Substitutions in a minibinder against a butterfly HDS domain protein

The target is a Mon2/Sec7/BIG1-like HDS domain-containing protein from Papilionoidea, possibly a single domain of it: MLSRVFEASKNLDDVALHHLIDALCKLSNEAMDLAYSNREPSLFAVAKLLETGLANMHRIEVMWRPITNHLLEVCQHPHIRMREWGVEAITYLVQAAFQYHHNKPALVTEARERLILEPLAELCNVRHCDVRARQLECAARLLHSRGEQLGAAWPLMMEIISAICDQHR

The starting binder has 85 residues: SKAFKKMVVRVLARVSIAATKEDNKSLNEIRRILKRHFGKKNPILKKTYNKMKEIMKSDDSVDEKIKRLRAEMKKSLKEVEEEED

The predicted pose of the binder on its target:
Amino acid sequence: MLSRVFEASKNLDDVALHHLIDALCKLSNEAMDLAYSNREPSLFAVAKLLETGLANMHRIEVMWRPITNHLLEVCQHPHIRMREWGVEAITYLVQAAFQYHHNKPALVTEARERLILEPLAELCNVRHCDVRARQLECAARLLHSRGEQLGAAWPLMMEIISAICDQHR
Amino acid sequence: SKAFKKMVVRVLARVSIAATKEDNKSLNEIRRILKRHFGKKNPILKKTYNKMKEIMKSDDSVDEKIKRLRAEMKKSLKEVEEEED
Repeated sequence: MLSRVFEASKNLDDVALHHLIDALCKLSNEAMDLAYSNREPSLFAVAKLLETGLANMHRIEVMWRPITNHLLEVCQHPHIRMREWGVEAITYLVQAAFQYHHNKPALVTEARERLILEPLAELCNVRHCDVRARQLECAARLLHSRGEQLGAAWPLMMEIISAICDQHR
Repeated sequence: SKAFKKMVVRVLARVSIAATKEDNKSLNEIRRILKRHFGKKNPILKKTYNKMKEIMKSDDSVDEKIKRLRAEMKKSLKEVEEEED
């Protein structure tokens, strides 16, 4: 029932959607504060940011950076449970966004592919091996499922793979 | 193009070195995908993949494997450069 409410976020105008995302980010910050003090955090806000992102793939330019920037912050958290939820949400969003846009190849541009994949590359800035393991799994899965669809995006993906490998020195 | 072929050889070598330092299922899967996708039309890459696989499976120390993998990369890059257009 609750997940259906955030699926309906697709019907919000852009301003209302931004207010919803902002509210969810504030709730997520409260969970991170609890986890920082070693208290049990709620996963509610991260889960709903994921669901909101999934429901709004048709207007990815509106919501992508607000959602993924916050999830990158969650991935940097010292509490492993927070990082697990953050990286699961961000890698799921990246895979879903790539699938959504490659099902509509007339709309695929280099700029949009860069926008979608940028959070995967930015996970290289996270200094936690558990997050890096999930980043590698996401990259491998994306290549496995979508490799033939990359086309002109292969040089970008090679840059991402190189950056990932530099982190595994 | 030669530039792109060299890029793929370098990425394959970097992934192979990383997988030698820290055995990792995802790194090894990326190695196999690069060979599968690019190896059909790039015989130098296919040969490089196979040579690096032999090095990675050898009884050598990690440091010796990395040295041999770098040497194989340099050899392969030279072969790509000498390839006729």

The site is a mostly helical surface. Target Leu136, Ala140, Leu143, Trp154, Pro155, Met158, Ile161 and Cys165 form a nonpolar patch, accompanied by the polar His144, Glu148, Ser162 and Asp166. The binder meets it with its first two helices. All structures and outcomes here are computed rather than measured, so real binding may differ.

Each design makes a substitution in the parent sequence, meaning the best one so far.

What does V15K do, given that Val15 in the binder's first helix rests against target Cys165?

Prediction: The substitution is computed to be strongly unfavorable, and the binder can no longer be placed reliably. Lysine probably brings too much length and charge to a spot suited to a small nonpolar group.

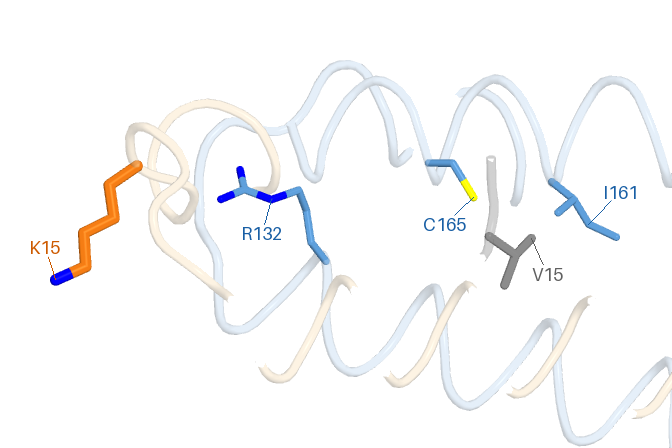
V15K overlaid on the parent's pose, with the old side chain in gray, the new one in orange and target Arg132, Ile161 and Cys165 in blue. Here and below, any dashes link polar atoms that lie close in one sampled model; the text goes by what most predictions agree on, which may be fewer bonds.

Ile30, in the binder's second helix, sits among target Ala140, Leu143 and Ile161. How does I30Y fare?

Prediction: Tyrosine is predicted to be severely damaging. No dependable binding mode emerges, perhaps because its ring and hydroxyl do not fit the nonpolar space that isoleucine fills.

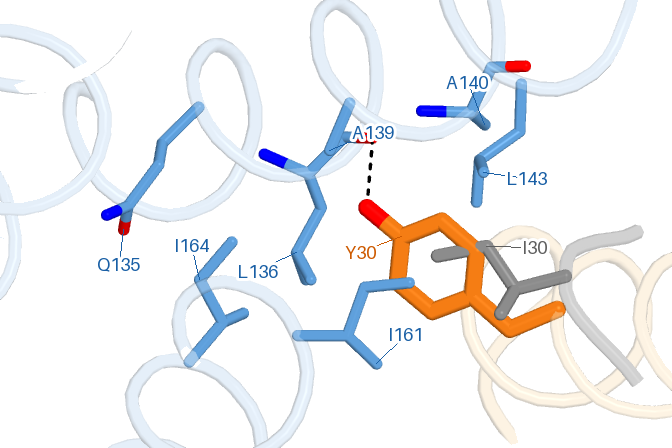
I30Y among target residues including Leu136, Ala140, Leu143 and Ile161.

What about E22H, in a binder loop where Glu22 only grazes target His168?

Prediction: This design is computed to be highly unfavorable, leaving the binder's position uncertain. So faint a contact does not explain so large an effect.

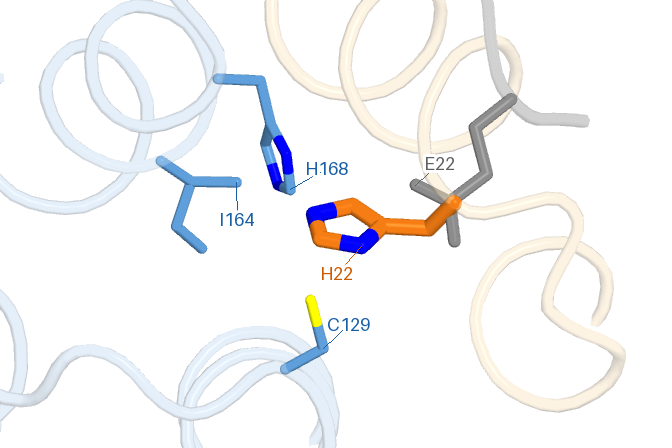
E22H with target Cys129, Ile164 and His168.

Binder Val11, in the first helix, touches target Met158 and Ile161. What follows from V11W?

Prediction: Tryptophan is predicted to be tolerated, with no clear gain, so the parent sequence stays. It keeps target Met158 and trades Ile161 for Trp154 and Pro155. Meanwhile binder Phe4 loses target Pro155, and binder Met7 loses both Pro155 and Met158. The gains and losses plausibly cancel.

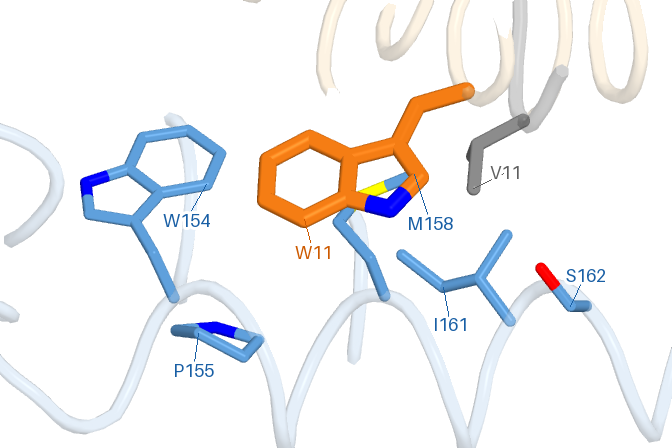
V11W with target Trp154, Pro155, Met158, Ile161 and Ser162.

How does F38M affect the binder's second helix, where Phe38 lies against target Trp154 and Met158?

Prediction: The change is computed to be neutral and is not kept. Methionine holds only target Trp154, while binder His37 gains contact with target Gly147 and loses its hydrogen bond to Trp154. A flexible nonpolar chain seems an adequate stand-in for this ring.

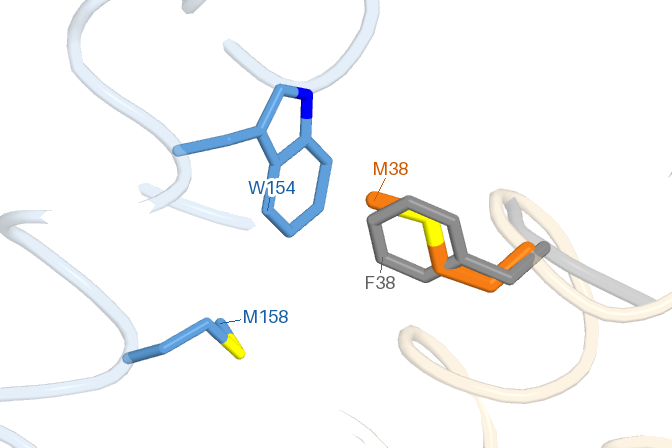
F38M beside target Trp154 and Met158.

What happens with V11Y, which replaces the binder valine lying on target Met158 and Ile161?

Prediction: Here the outcome is computed to be unfavorable. Tyrosine meets target Met158 and Ser162 but leaves Ile161, and binder Phe4 and Met7 lose target Pro155 and Met158, respectively. Like tryptophan it disturbs its neighbors, but it does not pick up target Trp154 and Pro155 in return, which may explain the difference.

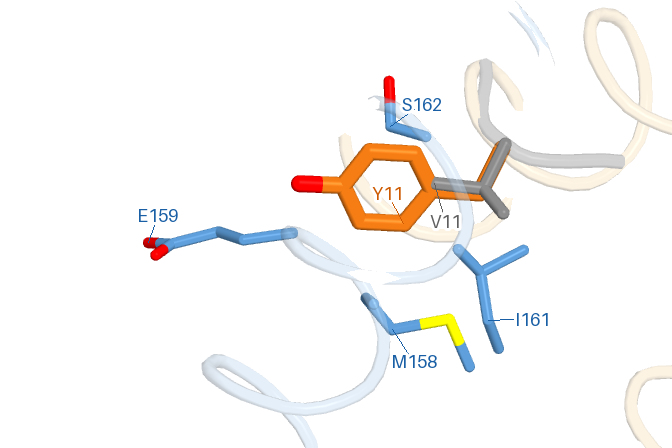
V11Y with target Met158, Glu159, Ile161 and Ser162.

Arg36, in the binder's second helix, just brushes target His144 and Glu148. What does R36F bring?

Prediction: Phenylalanine is predicted to be advantageous, and R36F joins the parent sequence. The ring only skims target Glu148, while binder His37 gains target Gly147 and gives up its hydrogen bond to Trp154. The same rearrangement accompanies F38M without benefit, so the contacts leave this gain unexplained.

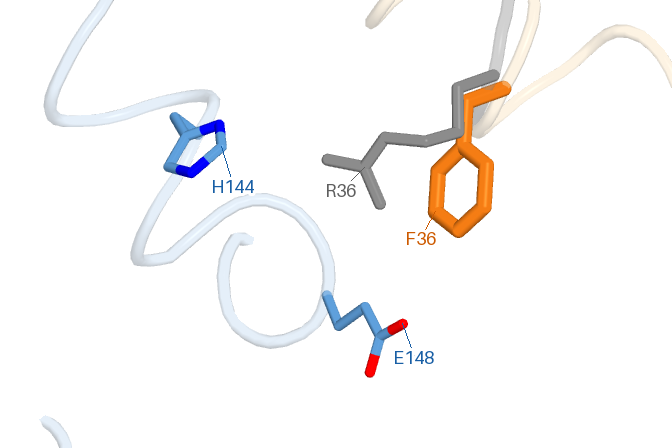
R36F near target His144 and Glu148.

Its binder neighbor His37 now lies against target Gly147, Glu148 and Trp154. How does H37Y compare?

Prediction: The design is computed to be unfavorable. Tyrosine touches the same target residues, so lost contacts are not the explanation; the larger ring may simply fit less comfortably.

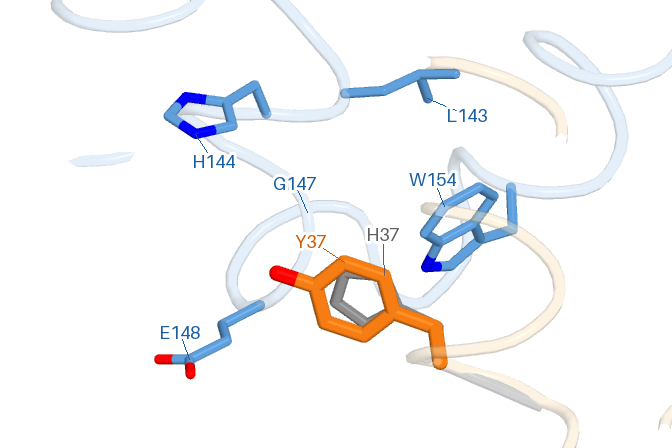
H37Y with target Leu143, His144, Gly147, Glu148 and Trp154.

What does H37E do in place of that histidine on target Gly147, Glu148 and Trp154?

Prediction: Glutamate is predicted to be very damaging, with no trustworthy arrangement of the complex. It removes a ring from target Trp154 and probably sets a negative charge beside the acidic Glu148.

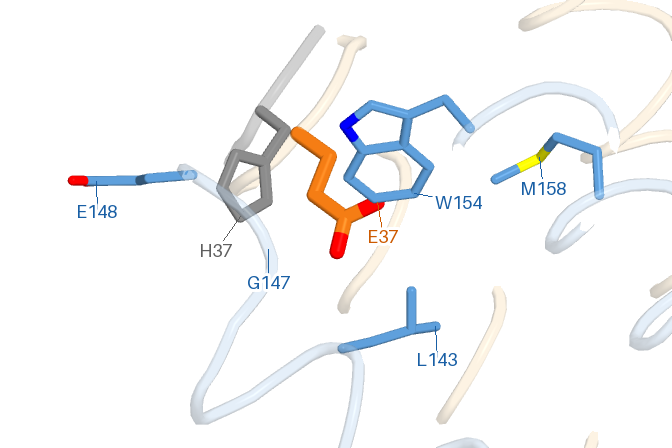
H37E overlaid on the parent's pose, near target Gly147, Glu148 and Trp154.

Phe4, early in the binder's first helix, covers target Trp154 and Pro155. What is the effect of F4S?

Prediction: Serine is computed to be strongly unfavorable. It makes no lasting contact with the target, and the binder shifts position. Aromatic rings pack well against tryptophan and proline, so the phenylalanine likely anchors this end of the helix.

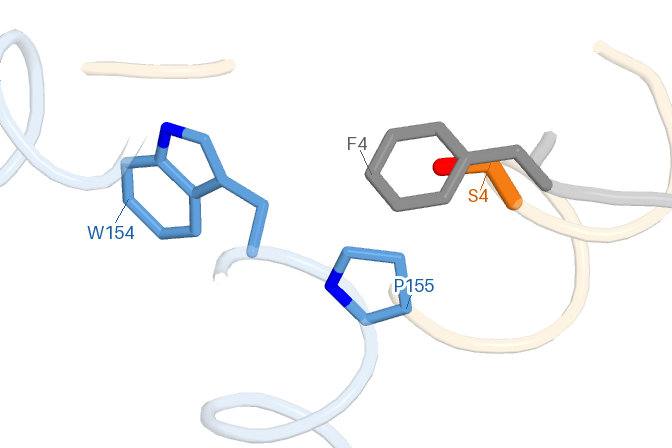
F4S with target Trp154 and Pro155.

One turn along, binder Met7 reaches target Pro155 and Met158. How does M7L turn out?

Prediction: Although chemically conservative, the substitution is predicted to be severely damaging. The binder moves, and leucine finds no consistent partner on the target. Being nonpolar is apparently not enough: the spot may need methionine's longer, unbranched chain.

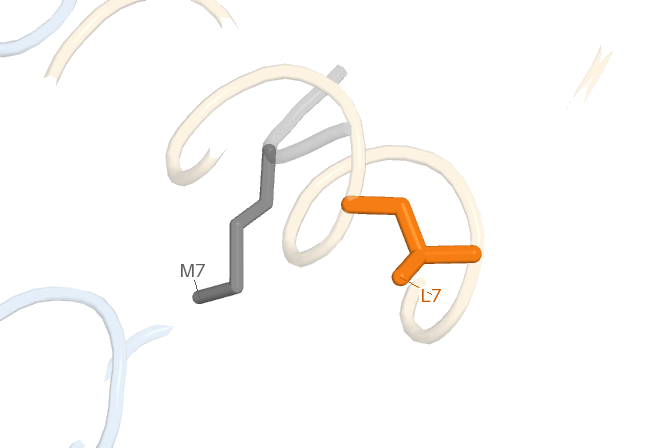
M7L with the parent binder overlaid on the new pose, where no target residue is close enough to be drawn.

What comes of H37V, given binder His37's contacts with target Gly147, Glu148 and Trp154?

Prediction: Valine is computed to be unfavorable. It keeps only target Trp154, although binder Leu34 now also reaches that residue and binder Phe36 settles against target Glu148. Valine is probably too short to span the space, and histidine appears to combine size and polarity better than any replacement tried.

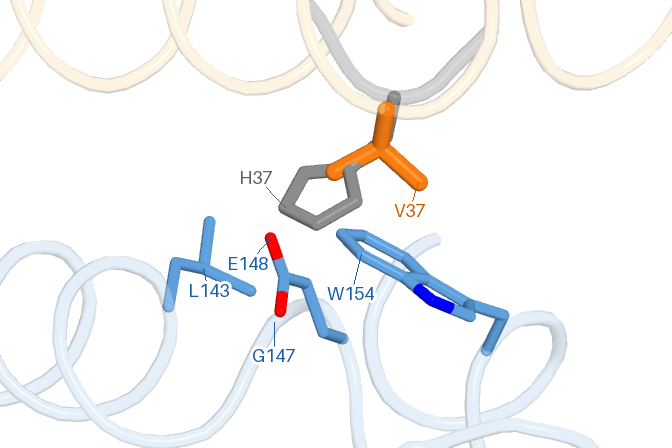
H37V with target Leu143, Gly147, Glu148 and Trp154.

Arg14, in the binder's first helix, touches and hydrogen bonds to target Ser162 and forms a salt bridge with Asp166. What does R14K change?

Prediction: This design is computed to be favorable, making R36F+R14K the parent sequence. Lysine preserves those interactions and also lies against target Cys165. Its slimmer tip may let the chain pack more closely while the charge stays paired.

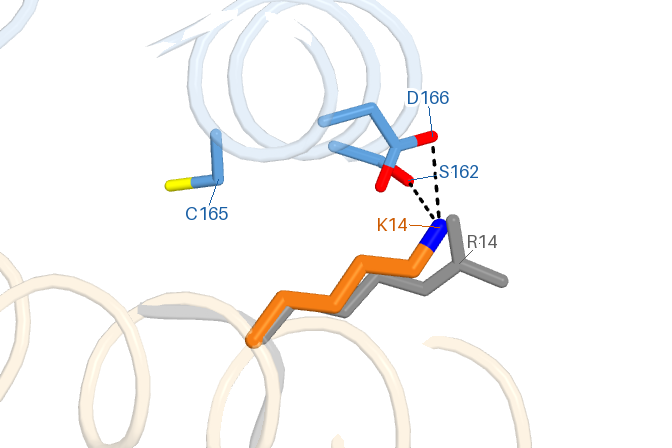
R14K with target Ser162, Cys165 and Asp166.

Binder Glu29, in the second helix, hydrogen bonds to target His144. Where does E29T lead?

Prediction: Threonine is predicted to be tolerated, but offers no clear advantage and is not carried forward. It has no stable contact with the target, suggesting that the hydrogen bond adds little, perhaps because water can replace it.

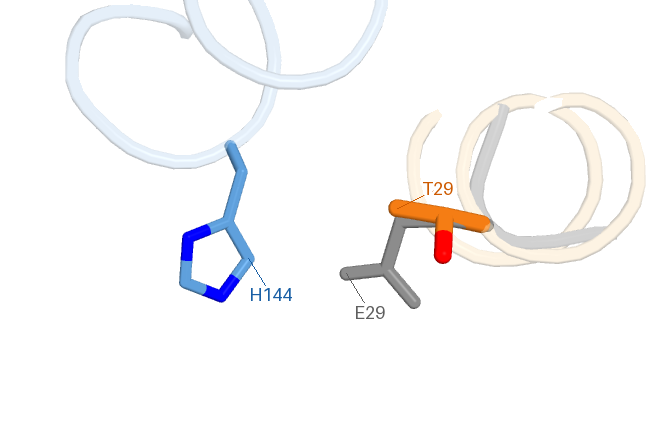
E29T beside target His144.

With Lys14 in the binder, what does F4S do in place of the ring on target Trp154 and Pro155?

Prediction: Again it is predicted to be highly damaging, this time without any reliable placement of the binder. The gain from lysine apparently cannot make up for the lost aromatic packing.

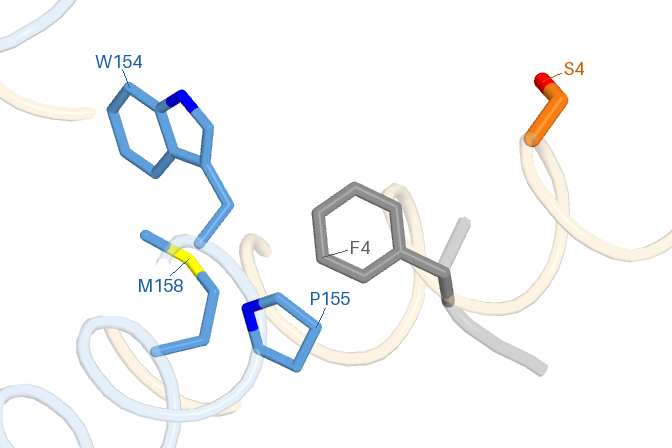
F4S overlaid on the parent's pose, with target Trp154, Pro155 and Met158.

How does I30T behave where binder Ile30 meets target Ala140, Leu143 and Ile161?

Prediction: The result is computed to be strongly unfavorable. Threonine retains only target Ile161, and is probably too small and polar to fill the space. Together with I30Y, this points to a need for a medium-sized nonpolar side chain.

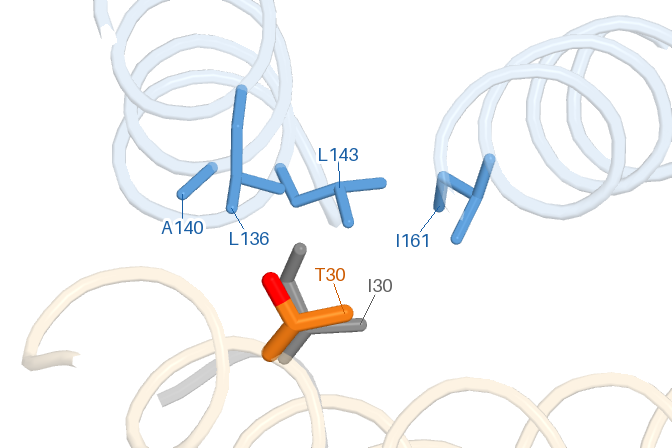
I30T with target Leu136, Ala140, Leu143 and Ile161.

The best design overall is R36F+R14K, computed to be far more favorable than the start, with a confidently predicted interface: SKAFKKMVVRVLAKVSIAATKEDNKSLNEIRRILKFHFGKKNPILKKTYNKMKEIMKSDDSVDEKIKRLRAEMKKSLKEVEEEED

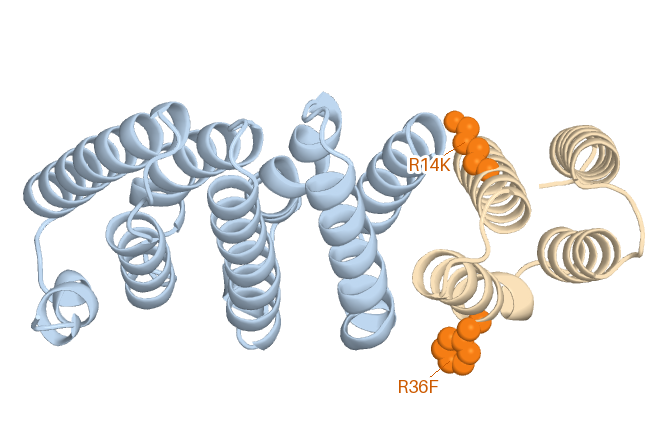
The whole complex, with the target in pale blue, the binder in pale orange and the R36F+R14K side chains as orange spheres.

What does this target want from a binder?

The predictions favor closely fitted nonpolar side chains along two helices. On the first, these are an aromatic Phe4 on target Trp154 and Pro155, a flexible Met7 on target Pro155 and Met158, and a small Val15 on target Cys165. Binder Val11 can give way to tryptophan without gain, whereas tyrosine carries a cost. On the second helix, they favor Ile30 among target Ala140, Leu143 and Ile161, with either phenylalanine or methionine at binder position 38.

Around that core, the predictions favor binder His37 against target Gly147, Glu148 and Trp154, and binder Lys14 paired with target Ser162 and Asp166. Phenylalanine is preferred to arginine at binder position 36, and glutamate to histidine at 22, both for unclear reasons, while the hydrogen bond from binder Glu29 appears dispensable. The predictions argue against lysine at binder position 15, leucine at 7, a small polar residue at 4 or 30, a bulky ring at 30, and replacing His37, above all with an acidic side chain.